# Designing a nanobody against a bacterial acylphosphatase

Target, a bacterial acylphosphatase: MRRCLKILVTGKVQAVGYRKYVQAQATQLDIEGTIQNINDGSVNILICGKSTNLDEFIDVLYKGTKGSKVENVLVEPLSQTKDFRGVFRIIGMGEE

Starting nanobody, numbered sequentially along its chain: EVQLVESGGGLVQAGGSLRLSCVASGITDNIEDMAWYRQPPGNERDWVATIFSKRILYADSVKGRFTVSRDNAKNTLYLQMNSLEPEDTATYYCWDFDATIWGQGTLVTVSS

Computed backbone of the complex, before any changes:
Amino acid sequence: MRRCLKILVTGKVQAVGYRKYVQAQATQLDIEGTIQNINDGSVNILICGKSTNLDEFIDVLYKGTKGSKVENVLVEPLSQTKDFRGVFRIIGMGEE
Amino acid sequence: EVQLVESGGGLVQAGGSLRLSCVASGITDNIEDMAWYRQPPGNERDWVATIFSKRILYADSVKGRFTVSRDNAKNTLYLQMNSLEPEDTATYYCWDFDATIWGQGTLVTVSS
Repeated sequence: MRRCLKILVTGKVQAVGYRKYVQAQATQLDIEGTIQNINDGSVNILICGKSTNLDEFIDVLYKGTKGSKVENVLVEPLSQTKDFRGVFRIIGMGEE
Repeated sequence: EVQLVESGGGLVQAGGSLRLSCVASGITDNIEDMAWYRQPPGNERDWVATIFSKRILYADSVKGRFTVSRDNAKNTLYLQMNSLEPEDTATYYCWDFDATIWGQGTLVTVSS
């Protein structure tokens, strides 16, 4: 059962290797989508995949890197079907 | 055909409580992942909470005050709203991940 989610991750999650960590984990879980740093310090994630893999991915988001401190993971339905062509990409400016 | 019907709204004073219900019909074996939204008067629809797999996740503005629960035998999703504030005034809608339509919603008005 394929689902699409919009996720906002708050906390100390930029400049701590978080986006690269998440990309690697999403690839292992066969999840497609995007991850993007937001100007307020949060990280926005759009994803699609099997529901069970997305559930495991949420655990991945909470775990984070040694340098990260995740405060909240806000998960809402993404009502529009999206095709990310089977890949998970880091989008936008900012180096990890 | 899938239908979602919200109920339980009404007028309540600030600090009060309401429990909303969302009854799903026309769904067999597929009520698992659902969400609550609200639309304040004159504003866009805002996300409130998601029940997804084994998780319940809340918008920051309602954390600690609102609780989602589900009765699978009745195909009903609940939103327990405590410590209501005037800013919680809105029409409340439920959303099912498999459904593509909204119901009429249920109006909650919180007076100061």

All structures and binding effects here are predictions, and none has been measured.

## Step 1: S53L/R55G

Problem: The starting design is the first incumbent. What happens when its CDR2 trades a serine for leucine and an arginine for glycine?

Solution: The variant ranks far worse and is dropped. In the incumbent, Ser53 hydrogen-bonds to target Asp55, while Arg55 forms salt bridges with target Asp55 and Asp59. Neither new side chain can do this, which may explain why no reliable pose emerges.

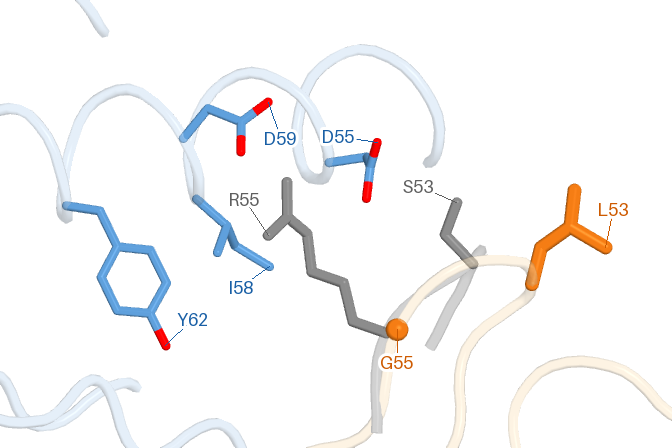
S53L/R55G laid onto the earlier pose near target Asp55 and Asp59, with old side chains gray, new ones orange and target residues blue. In every panel, a dashed line is a polar contact in that particular model; a bond that most other predictions lack is treated as absent in the text.

## Step 2: F52V/D98G/T100R

Problem: How does a smaller hydrophobic residue in CDR2 fare alongside an acid removed from CDR3 and a base added?

Solution: It outperforms in silico and becomes the incumbent. Phe52 spreads across target Arg3, Leu5, Ser51, Leu54, Asp55 and Ile58, whereas Val52 meets only Ser51. Gly98 gives up a salt bridge to target Arg3, and Arg100 grazes target Ser79 and Thr81. Meanwhile, binder Asp33 gains a hydrogen bond to target Ser51, and Thr50 packs against target Val75. Removing bulk may let neighbors settle closer, though the credit cannot be divided.

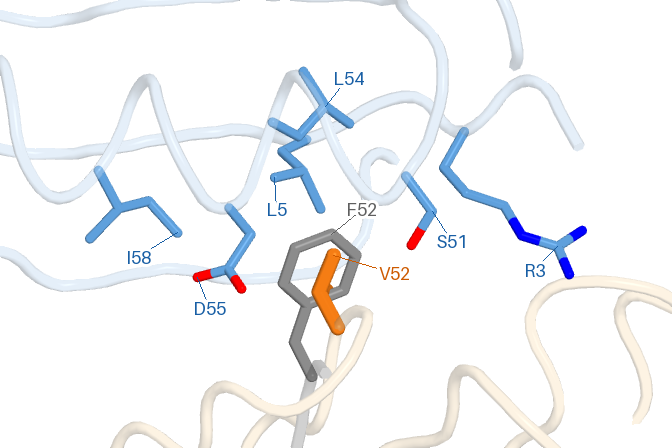
F52V beside target Arg3, Leu5, Ser51, Leu54, Asp55 and Ile58.

## Step 3: R55H/L57S

Problem: What follows when two CDR2 side chains shorten, to histidine and serine?

Solution: The predicted effect is positive, and both replacements carry forward. His55 exchanges arginine's salt bridges for hydrogen bonds to target Asp55 and Asp59, and adds packing against target Tyr62. Binder Lys54 now pairs with target Asp55. Where Leu57 only rests on target Val75, Ser57 also touches Leu74 and hydrogen-bonds to the Val75 backbone, a plausible way to grip this strand.

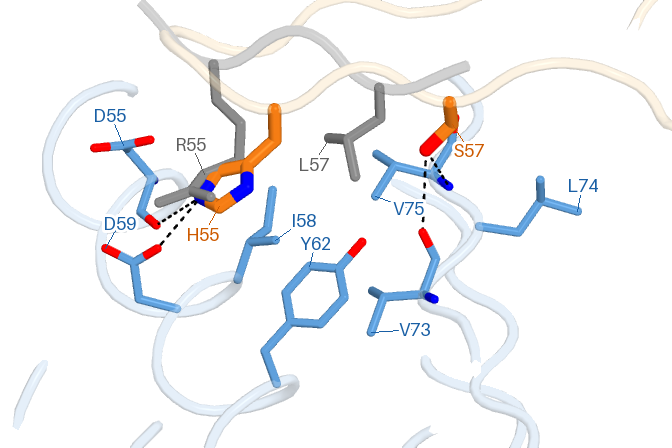
R55H/L57S with target Asp55, Asp59, Tyr62, Leu74 and Val75.

## Step 4: S57D/R100Q

Problem: Can the binder take an acid in CDR2 while losing a positive charge in CDR3?

Solution: The variant is far inferior by the score and is discarded. It has no dependable pose to inspect. Ser57 bonds to the backbone of target Val75, and Arg100 lies against target Thr81. Aspartate normally cannot donate a hydrogen bond and is costly to bury, so it is a reasonable suspect, but it is not tested alone.

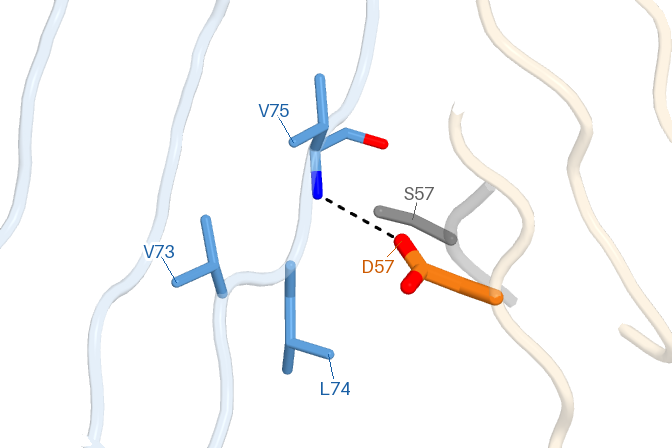
S57D near target Val73, Leu74 and Val75.

## Step 5: S53G

Problem: What does removing this small CDR2 side chain do?

Solution: The design ranks better and takes over as incumbent. Ser53's hydrogen bond to target Asp55 disappears, and Gly53 hardly reaches that residue. However, the backbone of binder Lys54 now bonds to it. Glycine permits backbone angles that other residues resist, so the loop may fit the target helix more comfortably.

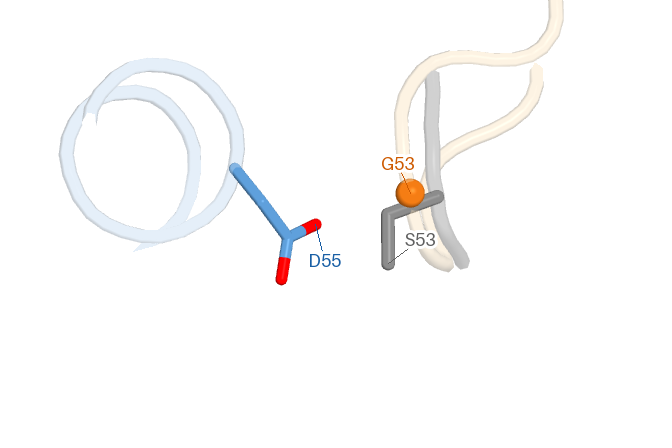
S53G beside target Asp55.

## Step 6: D33E/G98Y

Problem: Does the ranking move with a longer acid in CDR1 and an aromatic ring in CDR3?

Solution: It is essentially unchanged, so the incumbent stays. Glu33 retains aspartate's salt bridge to target Arg3 and hydrogen bond to Ser51, and adds packing that extends to Leu54. Tyr98 lies against target Met1 and Arg3, which glycine only brushes. The extra contact brings no net predicted benefit.

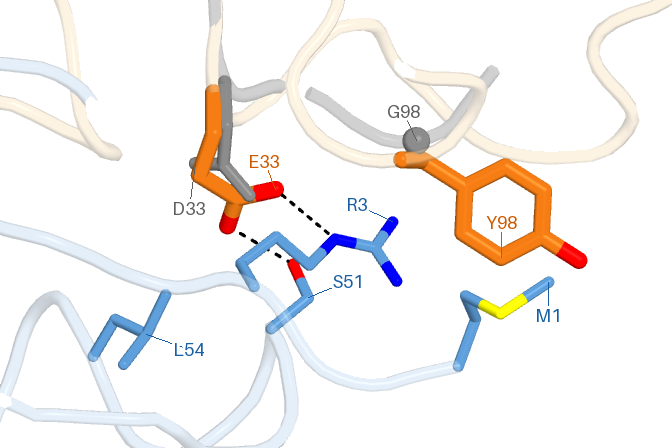
D33E/G98Y with target Met1, Arg3, Ser51 and Leu54.

## Step 7: F97I

Problem: How does a branched aliphatic side chain compare with an aromatic one in CDR3?

Solution: Isoleucine is superior by the score, and this design becomes the incumbent. Both residues pack against target Arg3, Leu5 and Pro77, while binder Arg100 gains contact with target Thr81. With the same partners at position 97, the advantage probably lies in shape: isoleucine may fit these strands more snugly than a flat ring.

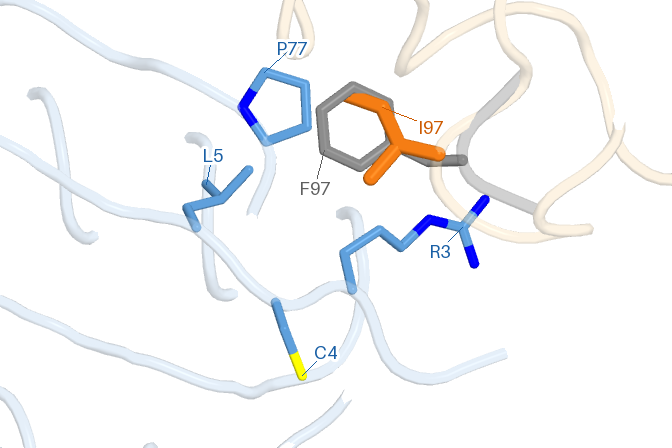
F97I among target Arg3, Leu5 and Pro77.

## Step 8: E32T/A35M/S57F

Problem: What comes of threonine and methionine in CDR1, combined with phenylalanine in CDR2?

Solution: The variant underperforms badly in silico and is set aside. Position 32 remains at the fringe of target Ser51. Met35 extends alanine's contact with target Pro77 to Glu76, and Phe57 meets target Ile58, Val73 and Val75 but lacks serine's backbone bond. Binder Thr50 and Ile97 both lose target Pro77, suggesting that added bulk pries the surfaces apart.

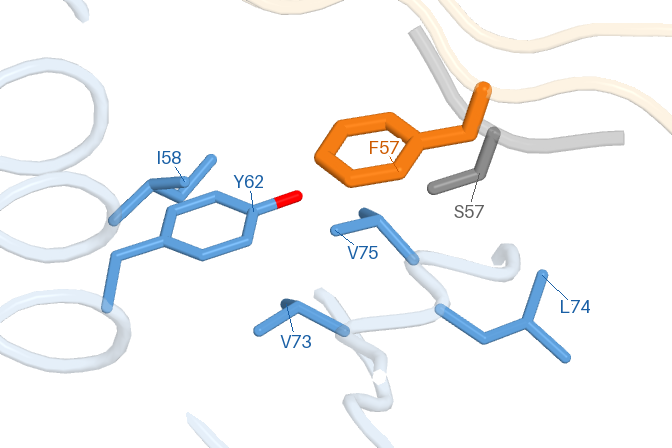
S57F near target Ile58, Val73 and Val75.

## Step 9: A35L/H55Y

Problem: Is there room for leucine in CDR1 and tyrosine in CDR2?

Solution: The predicted effect is strongly negative, and neither is kept. In the incumbent, Ala35 sits against target Pro77, while His55 packs on target Asp55, Ile58 and Tyr62 and bonds to Asp59. Either larger residue could crowd its site, but without a trustworthy pose that remains a guess.

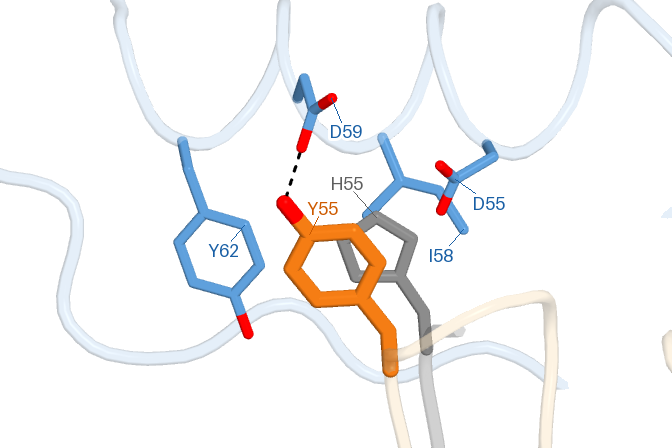
H55Y with target Asp55, Ile58, Asp59 and Tyr62.

## Step 10: S57L

Problem: What if this CDR2 position alone returns to its original leucine?

Solution: The reversion ranks worse, so serine stays. Leu57 still packs against target Val75 but loses the backbone bond and the contact with Leu74. Binder Thr50 also leaves target Pro77. New contacts from framework Trp47 to target Val75 and Lys63 to target Asn72 apparently do not compensate. This comparison isolates a predicted benefit of serine.

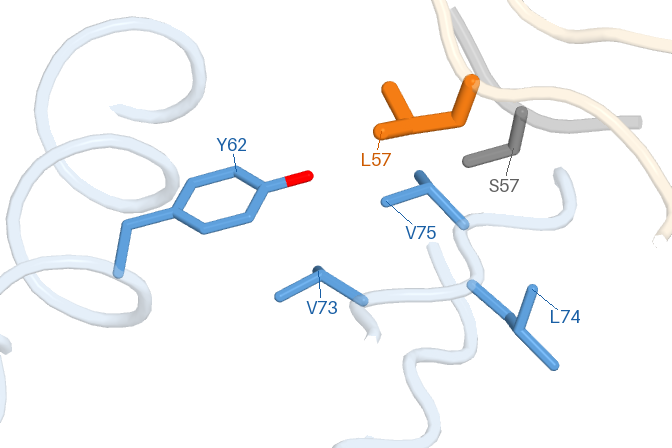
S57L beside target Leu74 and Val75.

## Step 11: D29A/I56K

Problem: Does it matter if CDR1 loses an acid and CDR2 gains a base?

Solution: The predicted effect is about neutral, and the incumbent remains. Neither position holds a lasting contact with the target, before or after, which probably explains the tolerance. Binder Thr50 loses its packing against target Pro77, so that loss need not be costly.

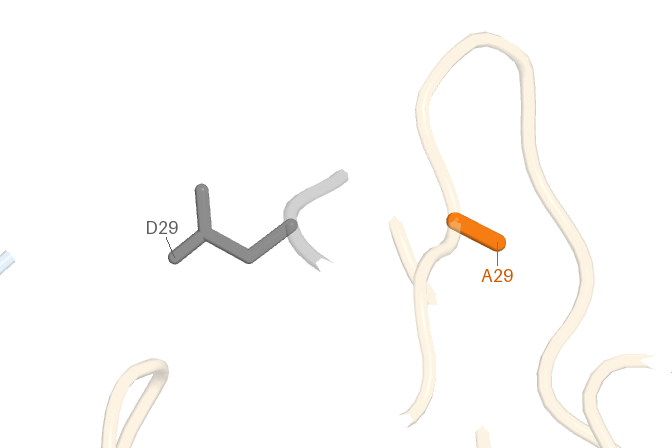
D29A with the old binder laid onto the new pose and no target residue close enough to draw.

## Step 12: T50A/I97M/R100A

Problem: How does the design respond to an alanine each in CDR2 and CDR3, plus a flexible methionine in CDR3?

Solution: It is markedly inferior by the score and is rejected. Ala50 lacks the hydroxyl with which threonine can bond to the backbone of target Val75. Met97 keeps target Pro77 but loses Arg3 and Leu5. Ala100 gives up arginine's bond to the backbone of target Ser79 and its packing on Gln80 and Thr81. Any of these losses could contribute.

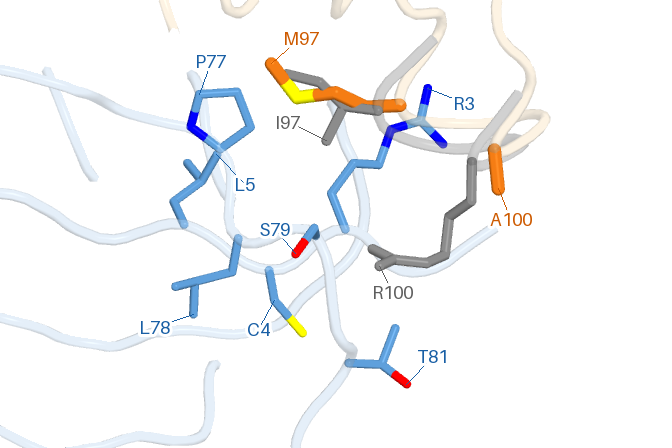
I97M/R100A with target Arg3, Leu5, Pro77, Ser79 and Thr81.

## Step 13: E32D/I97W

Problem: What results from a shorter acid in CDR1 and tryptophan in CDR3?

Solution: The pair ranks much worse and is not retained. Asp32 loses only a faint contact with target Ser51. Trp97 keeps isoleucine's partners, target Arg3, Leu5 and Pro77, but binder Arg100 stops packing against target Gln80 and Thr81. The large ring may displace CDR3, consistent with isoleucine's earlier advantage over phenylalanine.

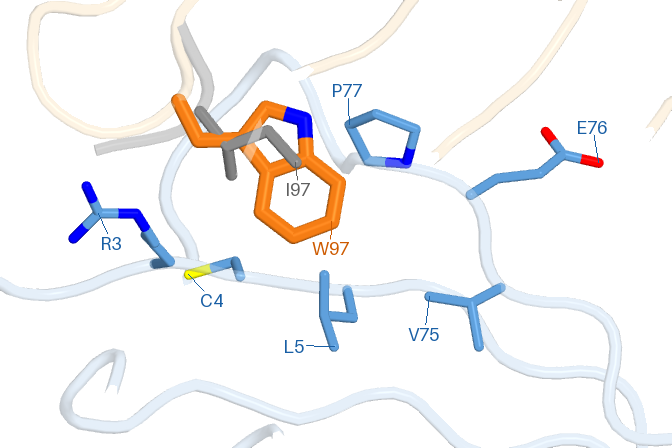
I97W near target Arg3, Leu5 and Pro77.

## Step 14: G98D

Problem: How does restoring the original CDR3 aspartate affect the design?

Solution: It underperforms in silico, so glycine stays. Gly98 only skims target Met1, Arg2 and Arg3, whereas Asp98 forms a salt bridge with Arg3, as does binder Glu32. These gains do not explain the outcome. Perhaps gathering acids around an arginine already paired with binder Asp33 costs more than it returns.

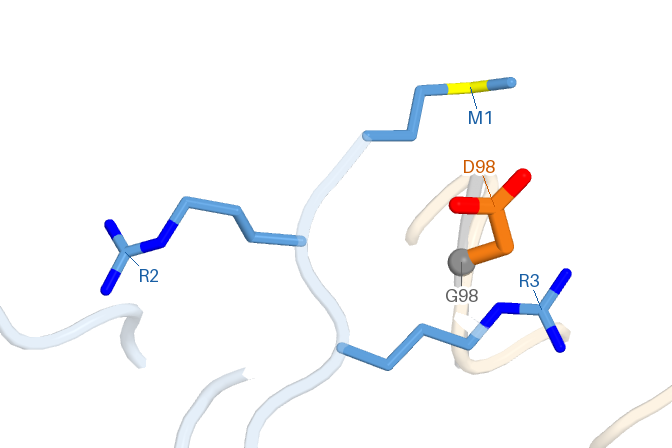
G98D beside target Met1, Arg2 and Arg3.

## Step 15: D29Y/T50L/Y58N

Problem: What happens with tyrosine in CDR1, and leucine and asparagine in CDR2?

Solution: The predicted effect is negative, and the incumbent holds. Position 29 stays clear of the target, and position 58 only grazes target Leu74. Leu50 covers target Val75, Glu76 and Pro77 but forfeits threonine's backbone bond. Binder Ser57 loses target Leu74, and Ile97 loses target Leu5. The change at position 50 is the likeliest cause, though it is not isolated.

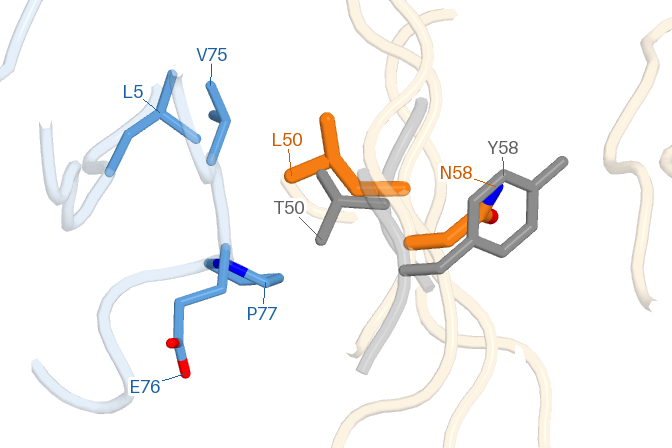
T50L/Y58N with target Val75, Glu76 and Pro77.

## Step 16: S57K/Y58F

Problem: How does CDR2 fare with a long basic side chain next to a ring stripped of its hydroxyl?

Solution: The variant ranks far worse and is dropped. Lys57 bonds to target Tyr62 and still touches Val75, but serine's backbone bond is gone, and binder His55 no longer packs against target Tyr62. Phe58, like tyrosine, scarcely meets target Leu74. Lysine may be disturbing its neighbor's contact while giving up the hold on the strand.

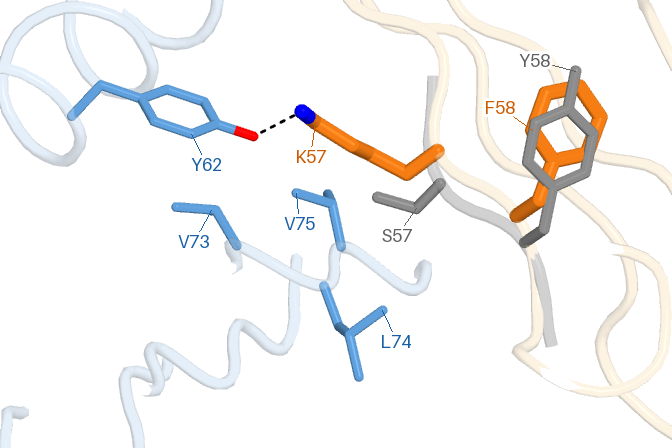
S57K/Y58F near target Tyr62, Leu74 and Val75.

## Step 17: D29Y/S57H

Problem: What about a polar ring in CDR2, together with tyrosine in CDR1?

Solution: This combination underperforms by a wide margin in silico and is discarded. Tyr29 again makes no lasting contact. His57 bonds to target Tyr62 and the backbone of Val73, in place of serine's bond to Val75, while binder Thr50 loses target Pro77. Hydrogen bonds elsewhere seem a poor substitute for serine's close fit.

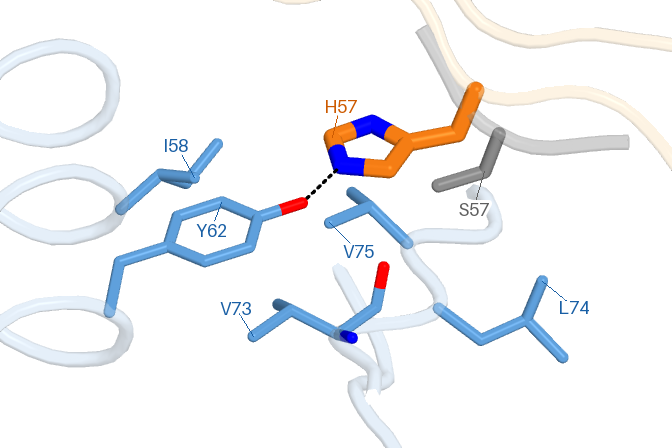
S57H with target Tyr62, Val73 and Val75.

## Step 18: T50S/K54R/G98P

Problem: What is the effect of two conservative CDR2 replacements and a proline in CDR3?

Solution: The result is far inferior by the score, leaving the incumbent in place. Ser50 keeps the backbone bond to target Val75 but loses threonine's packing on Val75 and Pro77. Arg54 preserves the salt bridges to target Asp55 and Asp59, but not the bond from its own backbone. Pro98 presses against target Met1 and Arg3 and may stiffen the loop. Binder Asp33 also loses target Ser51, and His55 loses target Tyr62. No single cause can be picked out.

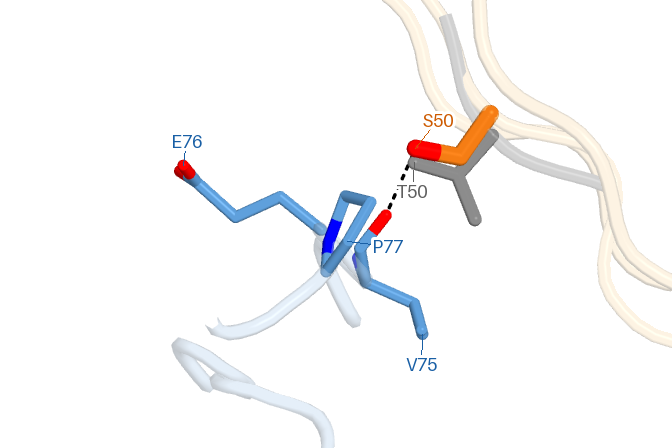
T50S beside target Val75, Glu76 and Pro77.

## The final design

The best design is the incumbent from step 7, carrying F52V/S53G/R55H/L57S/F97I/D98G/T100R. It ranks far better than the start, and its interface is predicted with confidence.

Final sequence: EVQLVESGGGLVQAGGSLRLSCVASGITDNIEDMAWYRQPPGNERDWVATIVGKHISYADSVKGRFTVSRDNAKNTLYLQMNSLEPEDTATYYCWDIGARIWGQGTLVTVSS

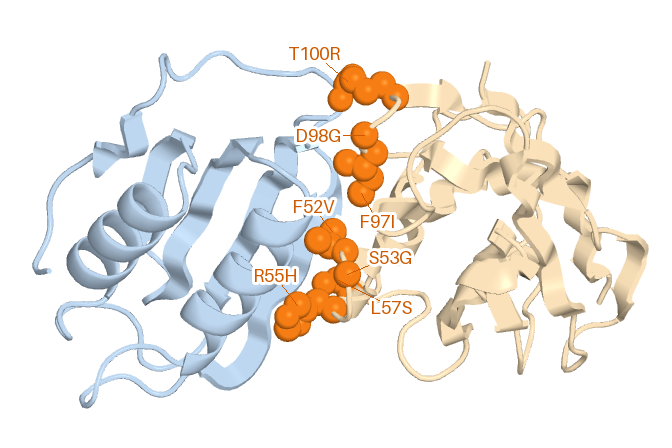
The final complex, with the target pale blue, the binder pale orange and side chains that differ from the start as orange spheres.

## What this target wants

Along the target's Leu74–Pro77 strand, the predictions favor compact binder residues that hydrogen-bond to the Val75 backbone: threonine at 50 and serine at 57. Binder Ala35, Tyr37 and Trp95 surround target Pro77, while Trp47 covers target Leu74 and Glu76. Medium-sized aliphatic residues suit the area around target Leu5, with Val52 reaching target Ile58 and Ile97 spanning target Arg3 and Pro77.

At the helix bearing target Asp55 and Asp59, the favored design offers a positive Lys54 and a hydrogen-bonding His55, preceded by a flexible Gly53. Binder Asp33 pairs with target Arg3, and Arg100 reaches target Ser79–Thr81, although neither is tested alone.

The predictions argue against leucine at binder position 57, aspartate at 98 and phenylalanine at 97. Variants with other bulky or charged residues at 57, larger ones at 35, or substitutes for Thr50 also rank worse, always in combination with other replacements. On this surface, close fit appears to count for more than extra contacts or salt bridges.